Review of an antibody Fv designed against a PEGA domain-containing protein

The target is a PEGA domain-containing protein from unclassified Caudoviricetes, and the sequence used may be one domain of it. All structures and binding effects described here were computed, and none was measured.

Target sequence: MLLQILPNPGGDPETFDLTFNVTDADGAVEGASVTVDNKTCTTGSAGCCTIKGVAKGEQTVVVSKTGYNDYSSSITVSANDTVSVVLTKG

Starting Fv: VH: QVQLVQSGAEVKKPGSSVKVSCKASGGTLNDYIVSWVRQAPGQGLEWMGSIIPIRGTTNYAQKFQGRVTITADESTSTAYMELSSLRSEDTAVYYCARGYDGSLSHWGQGTLVTVSS VL: DIQMTQSPSSVSASVGDRVTITCRASQGKDVLFNWYQQKPGKAPKLLIYADTLLDSGVPSRFSGSGSGTDFTLTISSLQPEDFATYYCQQSNLPLTFGQGTKVEIK

Predicted complex (target, then binder):
Amino acid sequence: MLLQILPNPGGDPETFDLTFNVTDADGAVEGASVTVDNKTCTTGSAGCCTIKGVAKGEQTVVVSKTGYNDYSSSITVSANDTVSVVLTKG
Amino acid sequence: QVQLVQSGAEVKKPGSSVKVSCKASGGTLNDYIVSWVRQAPGQGLEWMGSIIPIRGTTNYAQKFQGRVTITADESTSTAYMELSSLRSEDTAVYYCARGYDGSLSHWGQGTLVTVSS
Amino acid sequence: DIQMTQSPSSVSASVGDRVTITCRASQGKDVLFNWYQQKPGKAPKLLIYADTLLDSGVPSRFSGSGSGTDFTLTISSLQPEDFATYYCQQSNLPLTFGQGTKVEIK
């Protein structure tokens, strides 16, 4: 292991970009708030949004929208990926 | 099928102010980021500032800081942009737009503001 | 502020051609790119958000790609209604646009 480490070497952990595809029984869900790794995106008209720079490893995905039951799940982040989420109306 | 409906065209003298309105029809502005973007004749798009209506939070482009004021009325789903100390180079079409995360998914029809002596 | 450099400034093309427009952000990791189409006398229309996601109702001949600070809009087979000016835009405040690319009939 290299022992010479510069202060703040841009040393964020390895990260990946995640696209979330949020649906319900009727199809795409626009306007859903997705939170992972303390970062947030809001789904657009296609029911999708993207969070860049999600830290590798175990992450909790929280998805919410008014009128829907909250969603929470664990995922393992190890590559750029698309994560499907199904919401149910409350 | 939201439509953003803007107030009509205006002709202004240098040194005066203009206030443009943007009302959501068939929808709301309250859950969105509302942005104002202008376009001088034959030129590109220039962001002026944004408001998050439910928070009241505003952000302005440095170029317009001190001359622009962006406000929103949640009860009427209407946003306003006021530009003061008008100059001839402020002649442009002014657009409002709403969206999430910095994308501008719905645009008003534009308001031509002409500044001339 | 993040400056957006868009190229080319104009493209002369025929119906059926593949058209590629590039956009570079001057700095910033994790910058999301949006693409807009604008026809004369009309407001811009969102085509692509978050780099690659098509807005609802946008034809599949439009695609976005890229990584880091370099992004591309591609029209796989140009149609008569696609002659317009295209703008890229980065999503971090302060929002900034590229200068535009005019796609014209050859």

The site lay mostly on strands, covering target Thr40 through Thr50 (including a loop at Ser45 and Ala46), together with Asp17, Thr19, Glu30, Gly31, Lys52 and Gly53. Binder residues are marked HC (heavy chain) or LC (light chain) and numbered sequentially along each chain. Each step was compared with the parent, the best design up to that point.

Step 1. HC Asp101 to Asn, in CDR-H3, ranked far worse, and the starting design stayed the parent. The aspartate had rested against target Cys41 and Thr42 and hydrogen-bonded to the Thr42 backbone. The variant could not be placed reliably on the target. Asparagine is similar in size but neutral, so the charged carboxylate may have been the better partner for that backbone.

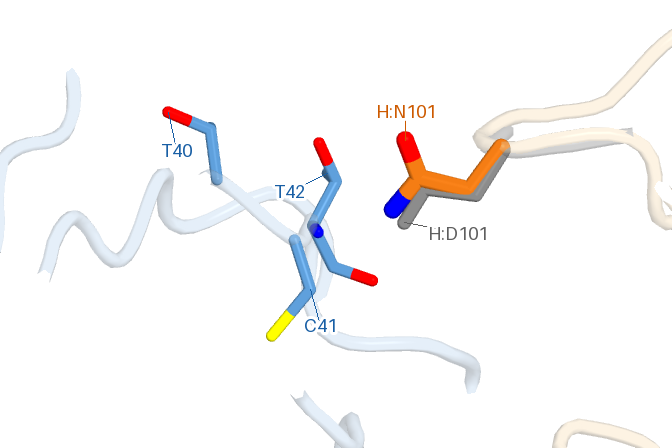
HC Asp101 (gray) to Asn (orange), overlaid on the parent's pose, with target Thr40, Cys41 and Thr42 (blue). The close-ups each come from a single predicted structure, whose polar contacts are dashed; only those that persist from model to model count as bonds in the text.

Step 2. LC Asp51 to His and LC Leu53 to Ile, both in CDR-L2, were predicted to weaken binding greatly and were dropped. Asp51 had formed a salt bridge with target Lys52, while Leu53 lay against target Cys48 and Cys49. No dependable complex emerged. Losing the charge pair is a plausible cause, but isoleucine's earlier branch could also have spoiled the fit.

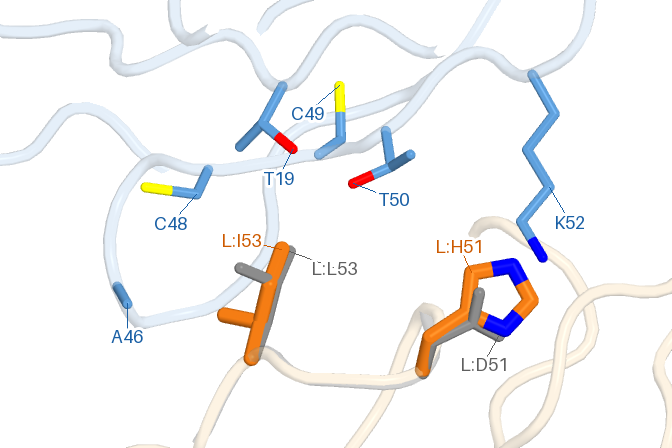
LC Asp51 to His and Leu53 to Ile, overlaid on the parent's pose, with target Cys48, Cys49 and Lys52.

Step 3. HC Asp31 to Asn (CDR-H1) with HC Leu104 to Ala (CDR-H3) gave a much poorer predicted binder, which was discarded. Neither original residue had touched the target consistently, so the contacts do not explain why the pose became uncertain. A smaller side chain at 104 may have left CDR-H3 less well supported.

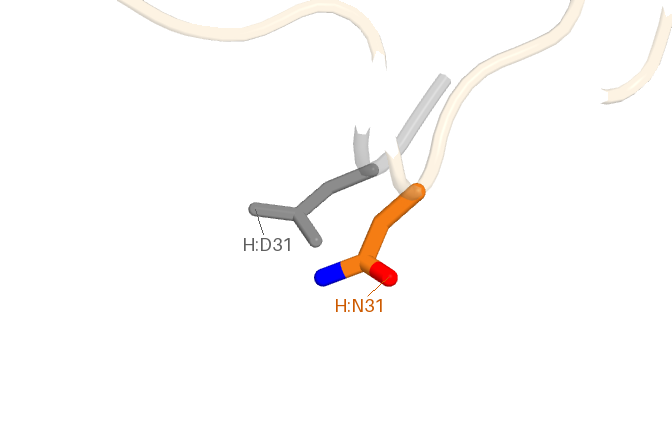
HC Asp31 to Asn, overlaid on the parent's pose, with no target residue close enough to draw.

Step 4. With LC Asp30 to Tyr, LC Tyr49 to Trp and LC Asp55 to Asn, computed binding fell sharply, and the parent stood. Asp30, in CDR-L1, had touched target Lys52 while sitting near the like-charged target Asp17. Framework Tyr49 had covered target Gly44 and hydrogen-bonded to the Cys48 backbone, and Asp55, in CDR-L2, had hydrogen-bonded to target Ser45. The variant's placement was unreliable. Any relief of charge repulsion may have been outweighed by added bulk or disturbed hydrogen bonds.

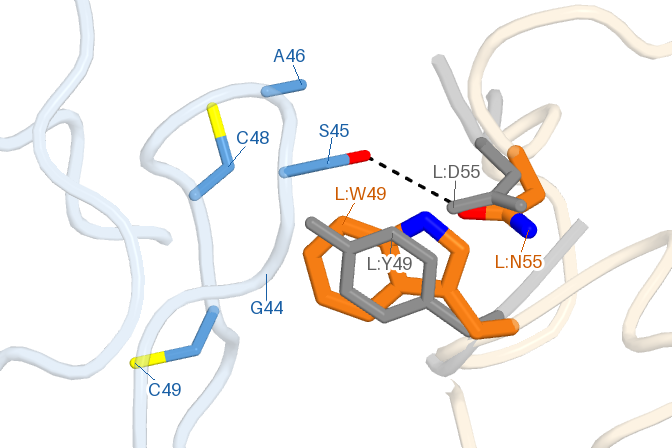
LC Tyr49 to Trp and Asp55 to Asn, with target Gly44, Ser45 and Cys48.

Step 5. HC Leu104 to Met, LC Val31 to Ile and LC Ser56 to Lys together ranked better, and this design became the parent. Position 104 still had no stable target contact. LC 31 (CDR-L1) and LC 56 (CDR-L2) kept their backbone hydrogen bonds to target Lys52 and Ser45, respectively. Bonds made by the main chain can survive a side-chain change, which may explain the tolerance. The gain itself could not be traced to a contact or a single substitution.

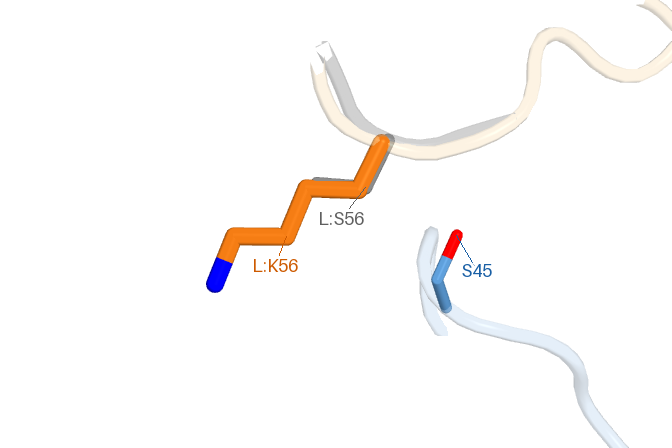
LC Ser56 to Lys, with target Ser45.

Step 6. LC Tyr49 to Leu lowered computed binding and was not kept. Tyrosine's contact with target Gly44 and its hydrogen bond to the Cys48 backbone both disappeared, and leucine made no lasting contact instead. Glycine leaves the backbone exposed, which probably suits a flat ring with a hydroxyl better than a shorter, branched aliphatic group.

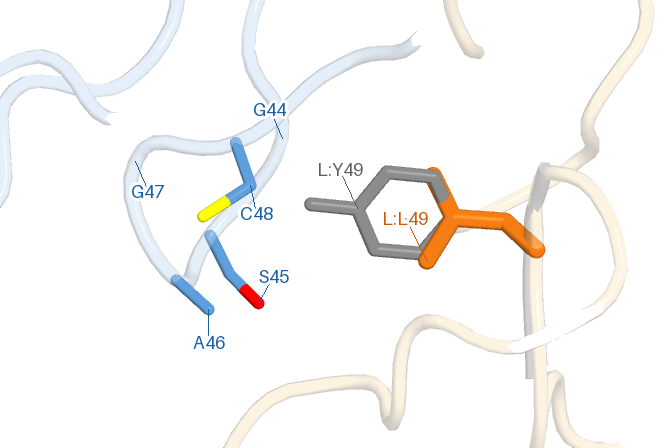
LC Tyr49 to Leu, with target Gly44 and Cys48.

Step 7. HC Arg55 to Leu, in CDR-H2, left the ranking about level, so the parent was retained. Neither side chain engaged the target steadily. Elsewhere, LC Lys56 came to rest against target Ser45, without a clear predicted benefit.

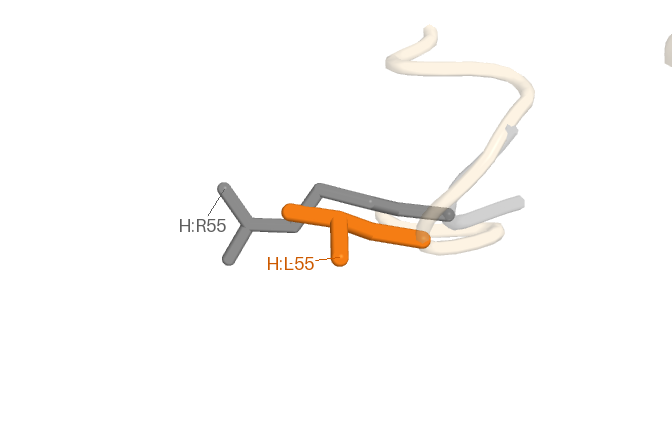
HC Arg55 to Leu, with no target residue within drawing range.

Step 8. HC Tyr100 to His, HC Asp101 to Phe and LC Leu32 to Phe ranked far worse and were set aside. In the parent, Tyr100 (CDR-H3) lay on target Gly31 and Thr42, Asp101 touched Cys41 and bonded to the Thr42 backbone, and Leu32 (CDR-L1) lay on target Thr50 and Lys52. The variant had no trustworthy pose. A phenylalanine side chain cannot replace aspartate's hydrogen bond, though the other substitutions may also have contributed.

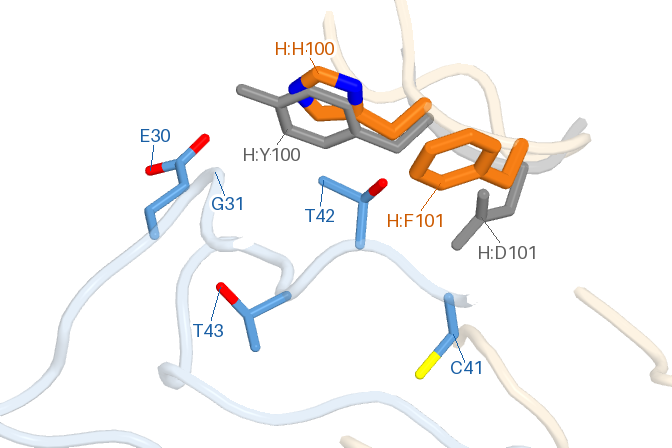
HC Tyr100 to His and Asp101 to Phe, overlaid on the parent's pose, with target Gly31, Cys41 and Thr42.

Step 9. HC Asp101 to Asn with LC Ile31 to Val sent computed binding steeply down, leaving the parent unchanged. Their hydrogen bonds, to target Thr42 and Lys52 respectively, could not be followed in the uncertain complex. Valine had made the same backbone bond as isoleucine in the starting design, so asparagine was the likelier cause.

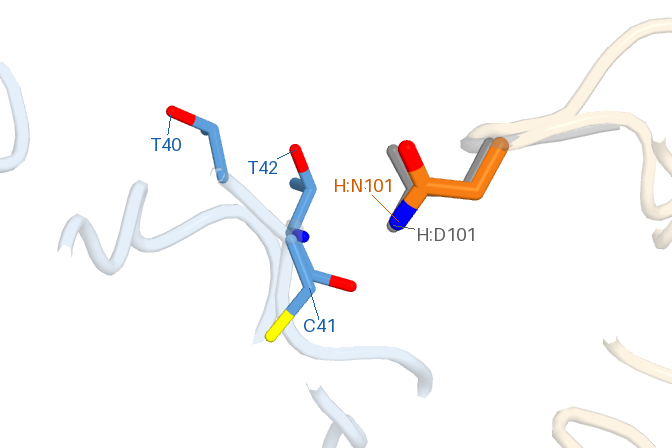
HC Asp101 to Asn, overlaid on the parent's pose, near target Thr40, Cys41 and Thr42.

Step 10. HC Asp101 to Glu was a far poorer predicted binder and was not carried forward. The charge was preserved, yet the modelled complex was unreliable. Glutamate's extra methylene may have carried the carboxylate past the spot from which aspartate reached the target Thr42 backbone.

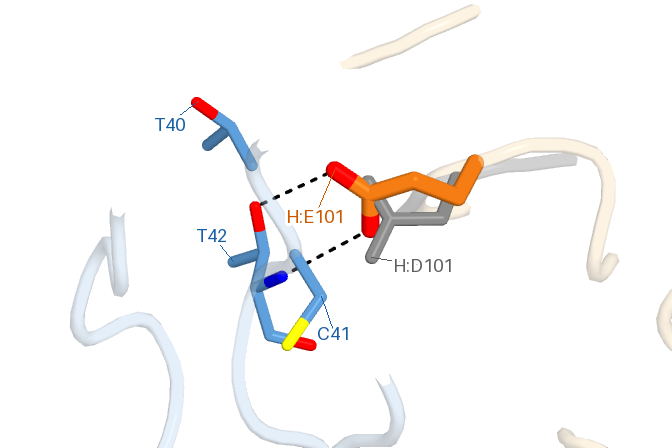
HC Asp101 to Glu, with target Thr40, Cys41 and Thr42.

Step 11. HC Asp101 to Asn, now alone on the step 5 parent, ranked far worse and was dropped. Again no well-defined pose replaced aspartate's hold on target Cys41 and Thr42, so asparagine was sufficient to account for step 9. Together with step 10, this suggested that both charge and length mattered.

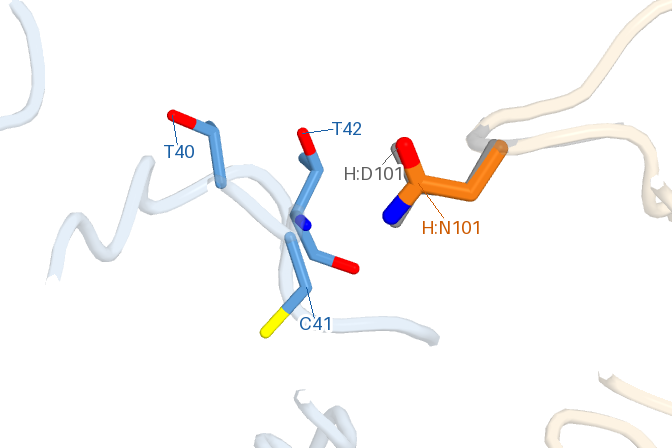
HC Asp101 to Asn, overlaid on the parent's pose, beside target Thr40, Cys41 and Thr42.

Step 12. HC Tyr100 to Asp plus LC Leu32 to Phe was predicted to weaken binding severely, and the parent remained. The variant's position on the target was unresolved. Aspartate lacks the ring that had covered target Gly31 and Thr42, and might be repelled by nearby target Glu30. Phenylalanine might have crowded target Thr50 and Lys52. Neither substitution was tested alone.

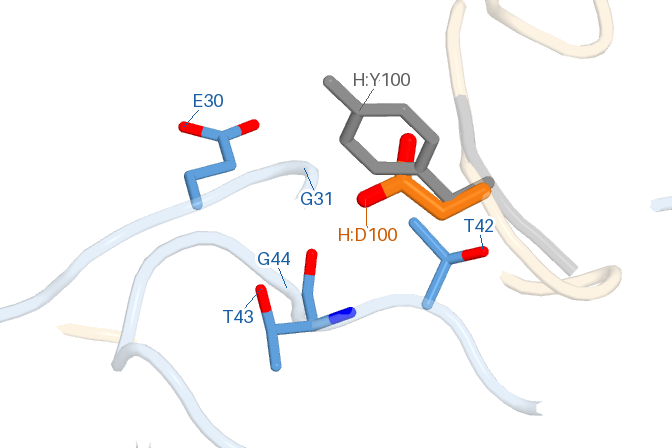
HC Tyr100 to Asp, with target Glu30, Gly31 and Thr42.

Step 13. For HC Asp101 to Leu, computed binding went far down, and the variant was discarded. No convincing pose was found. Leucine branches as aspartate does but cannot hydrogen-bond through its side chain to target Thr42, so shape and nonpolar contact with Cys41 were apparently not enough.

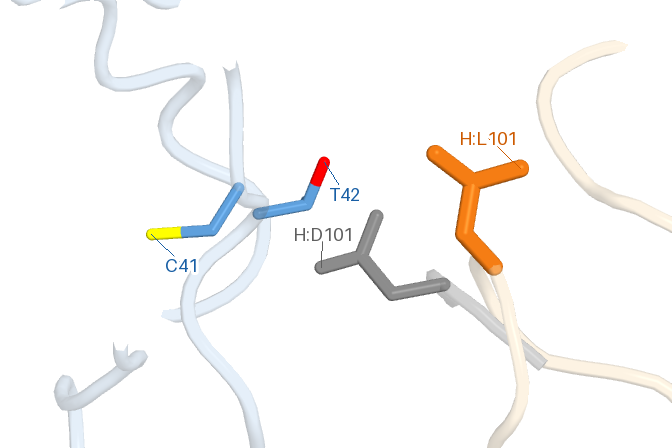
HC Asp101 to Leu, overlaid on the parent's pose, with target Cys41 and Thr42.

Step 14. LC Leu32 to Val, LC Tyr49 to Lys and LC Leu54 to Gln ranked far below the parent, which was kept. Leu54, in CDR-L2, had only grazed target Ala46. Valine shortened the side chain facing target Thr50 and Lys52, and lysine removed the ring over Gly44. Either could have contributed, but the pose was too uncertain to tell.

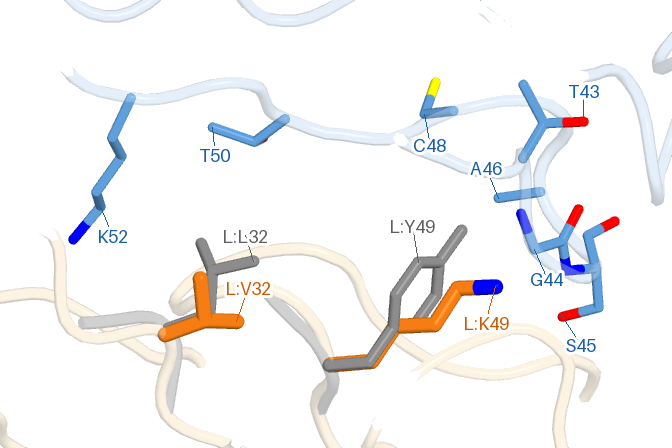
LC Leu32 to Val and Tyr49 to Lys, overlaid on the parent's pose, with target Gly44, Cys48, Thr50 and Lys52.

Step 15. HC Ile54 to Ser with HC Arg55 to Leu was predicted to strengthen binding, and this became the parent. Neither CDR-H2 position held a steady target contact before or after, so the contacts offered no explanation. Leu55 alone had made little difference in step 7, which points to Ser54 or to the combination.

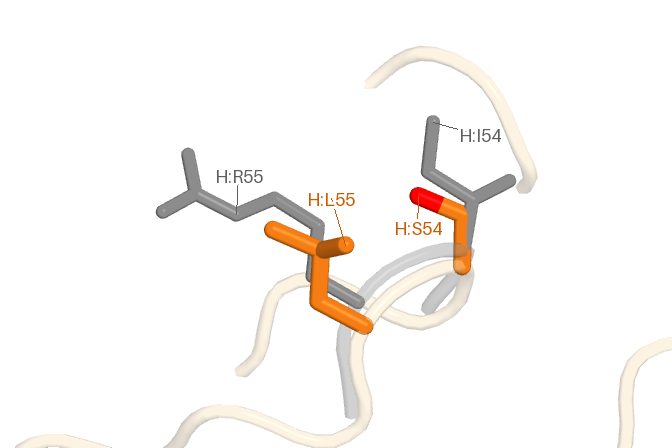
HC Ile54 to Ser and Arg55 to Leu, with no target residue near enough to show.

Step 16. HC Asp101 to Thr made a much poorer predicted binder and was not retained. Its placement on the target was doubtful. Threonine can hydrogen-bond, but it is neutral and shorter, and probably could not reproduce aspartate's bond to the target Thr42 backbone.

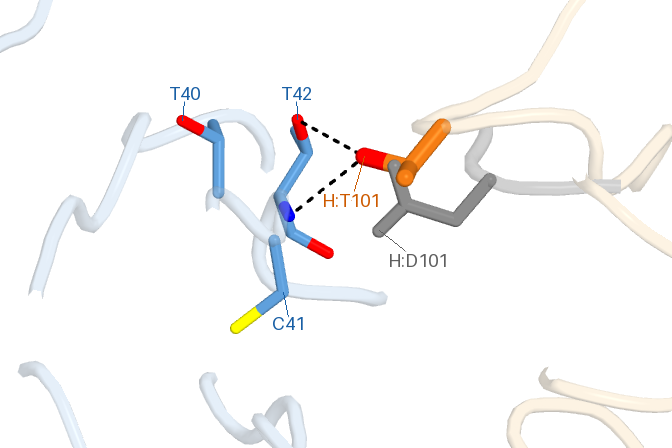
HC Asp101 to Thr, with target Thr40, Cys41 and Thr42.

Step 17. HC Ile33 to Asp, in CDR-H1, raised computed binding and was carried forward. Neither residue made a persistent contact with the target. An indirect effect on loop shape or surface charge is possible, but the contacts did not reveal one.

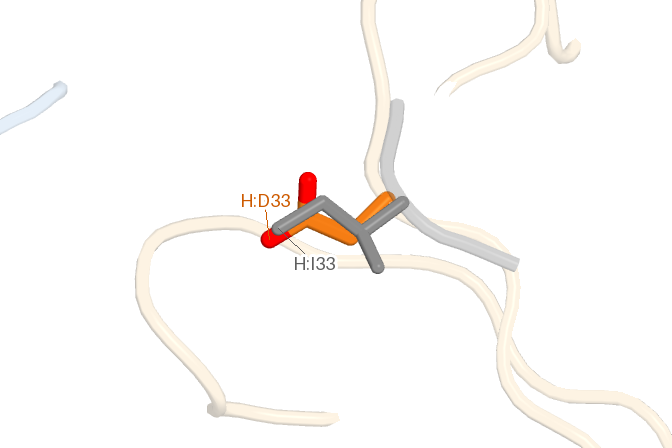
HC Ile33 to Asp, with no target residue close enough to draw.

The step 17 design was the best overall. It ranked far better than the start and had a confidently predicted interface. It carried HC Asp33, Ser54, Leu55 and Met104, and LC Ile31 and Lys56.

Final Fv: VH: QVQLVQSGAEVKKPGSSVKVSCKASGGTLNDYDVSWVRQAPGQGLEWMGSIIPSLGTTNYAQKFQGRVTITADESTSTAYMELSSLRSEDTAVYYCARGYDGSMSHWGQGTLVTVSS VL: DIQMTQSPSSVSASVGDRVTITCRASQGKDILFNWYQQKPGKAPKLLIYADTLLDKGVPSRFSGSGSGTDFTLTISSLQPEDFATYYCQQSNLPLTFGQGTKVEIK

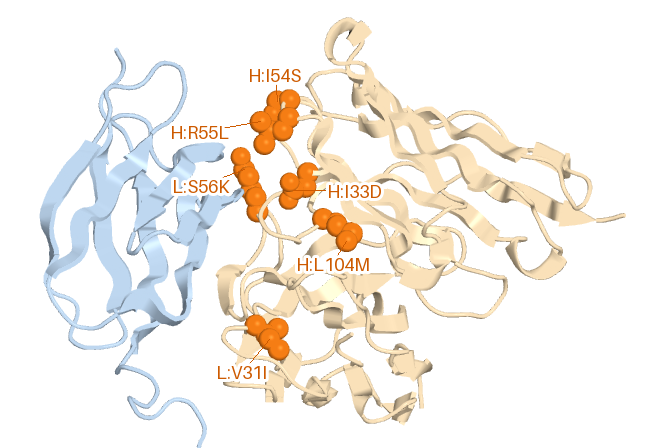
The final complex, with the target pale blue, the binder pale orange and side chains that differ from the start as orange spheres.

The predictions favor a binder that meets this target's exposed backbone with well-placed polar groups. The clearest preference was for aspartate at HC 101, bonded to target Thr42, where Asn, Glu, Leu and Thr each ranked far worse. Tyrosine was favored over leucine at LC 49, where it lay on target Gly44 and Cys48 and bonded to the Cys48 backbone.

Other contacts appear worth keeping, although they were changed only in groups. These were the HC Tyr100 ring on target Gly31 and Thr42, the aliphatic LC Leu32 on Thr50 and Lys52, and LC Leu53 on Cys48 and Cys49. They also included the acidic LC Asp51, paired with Lys52, and LC Asp55, bonded to Ser45. The repulsion possible between LC Asp30 and target Asp17 remained untested in isolation.

The predictions argue against replacing these contact side chains, particularly HC Asp101, even with close relatives. They leave more freedom at LC 31 and 56, which bonded through their backbones. The predicted gains came from changes that included those positions or lay outside direct contact, where a small polar residue at HC 54 (alongside Leu55) and an acidic one at HC 33 were favored.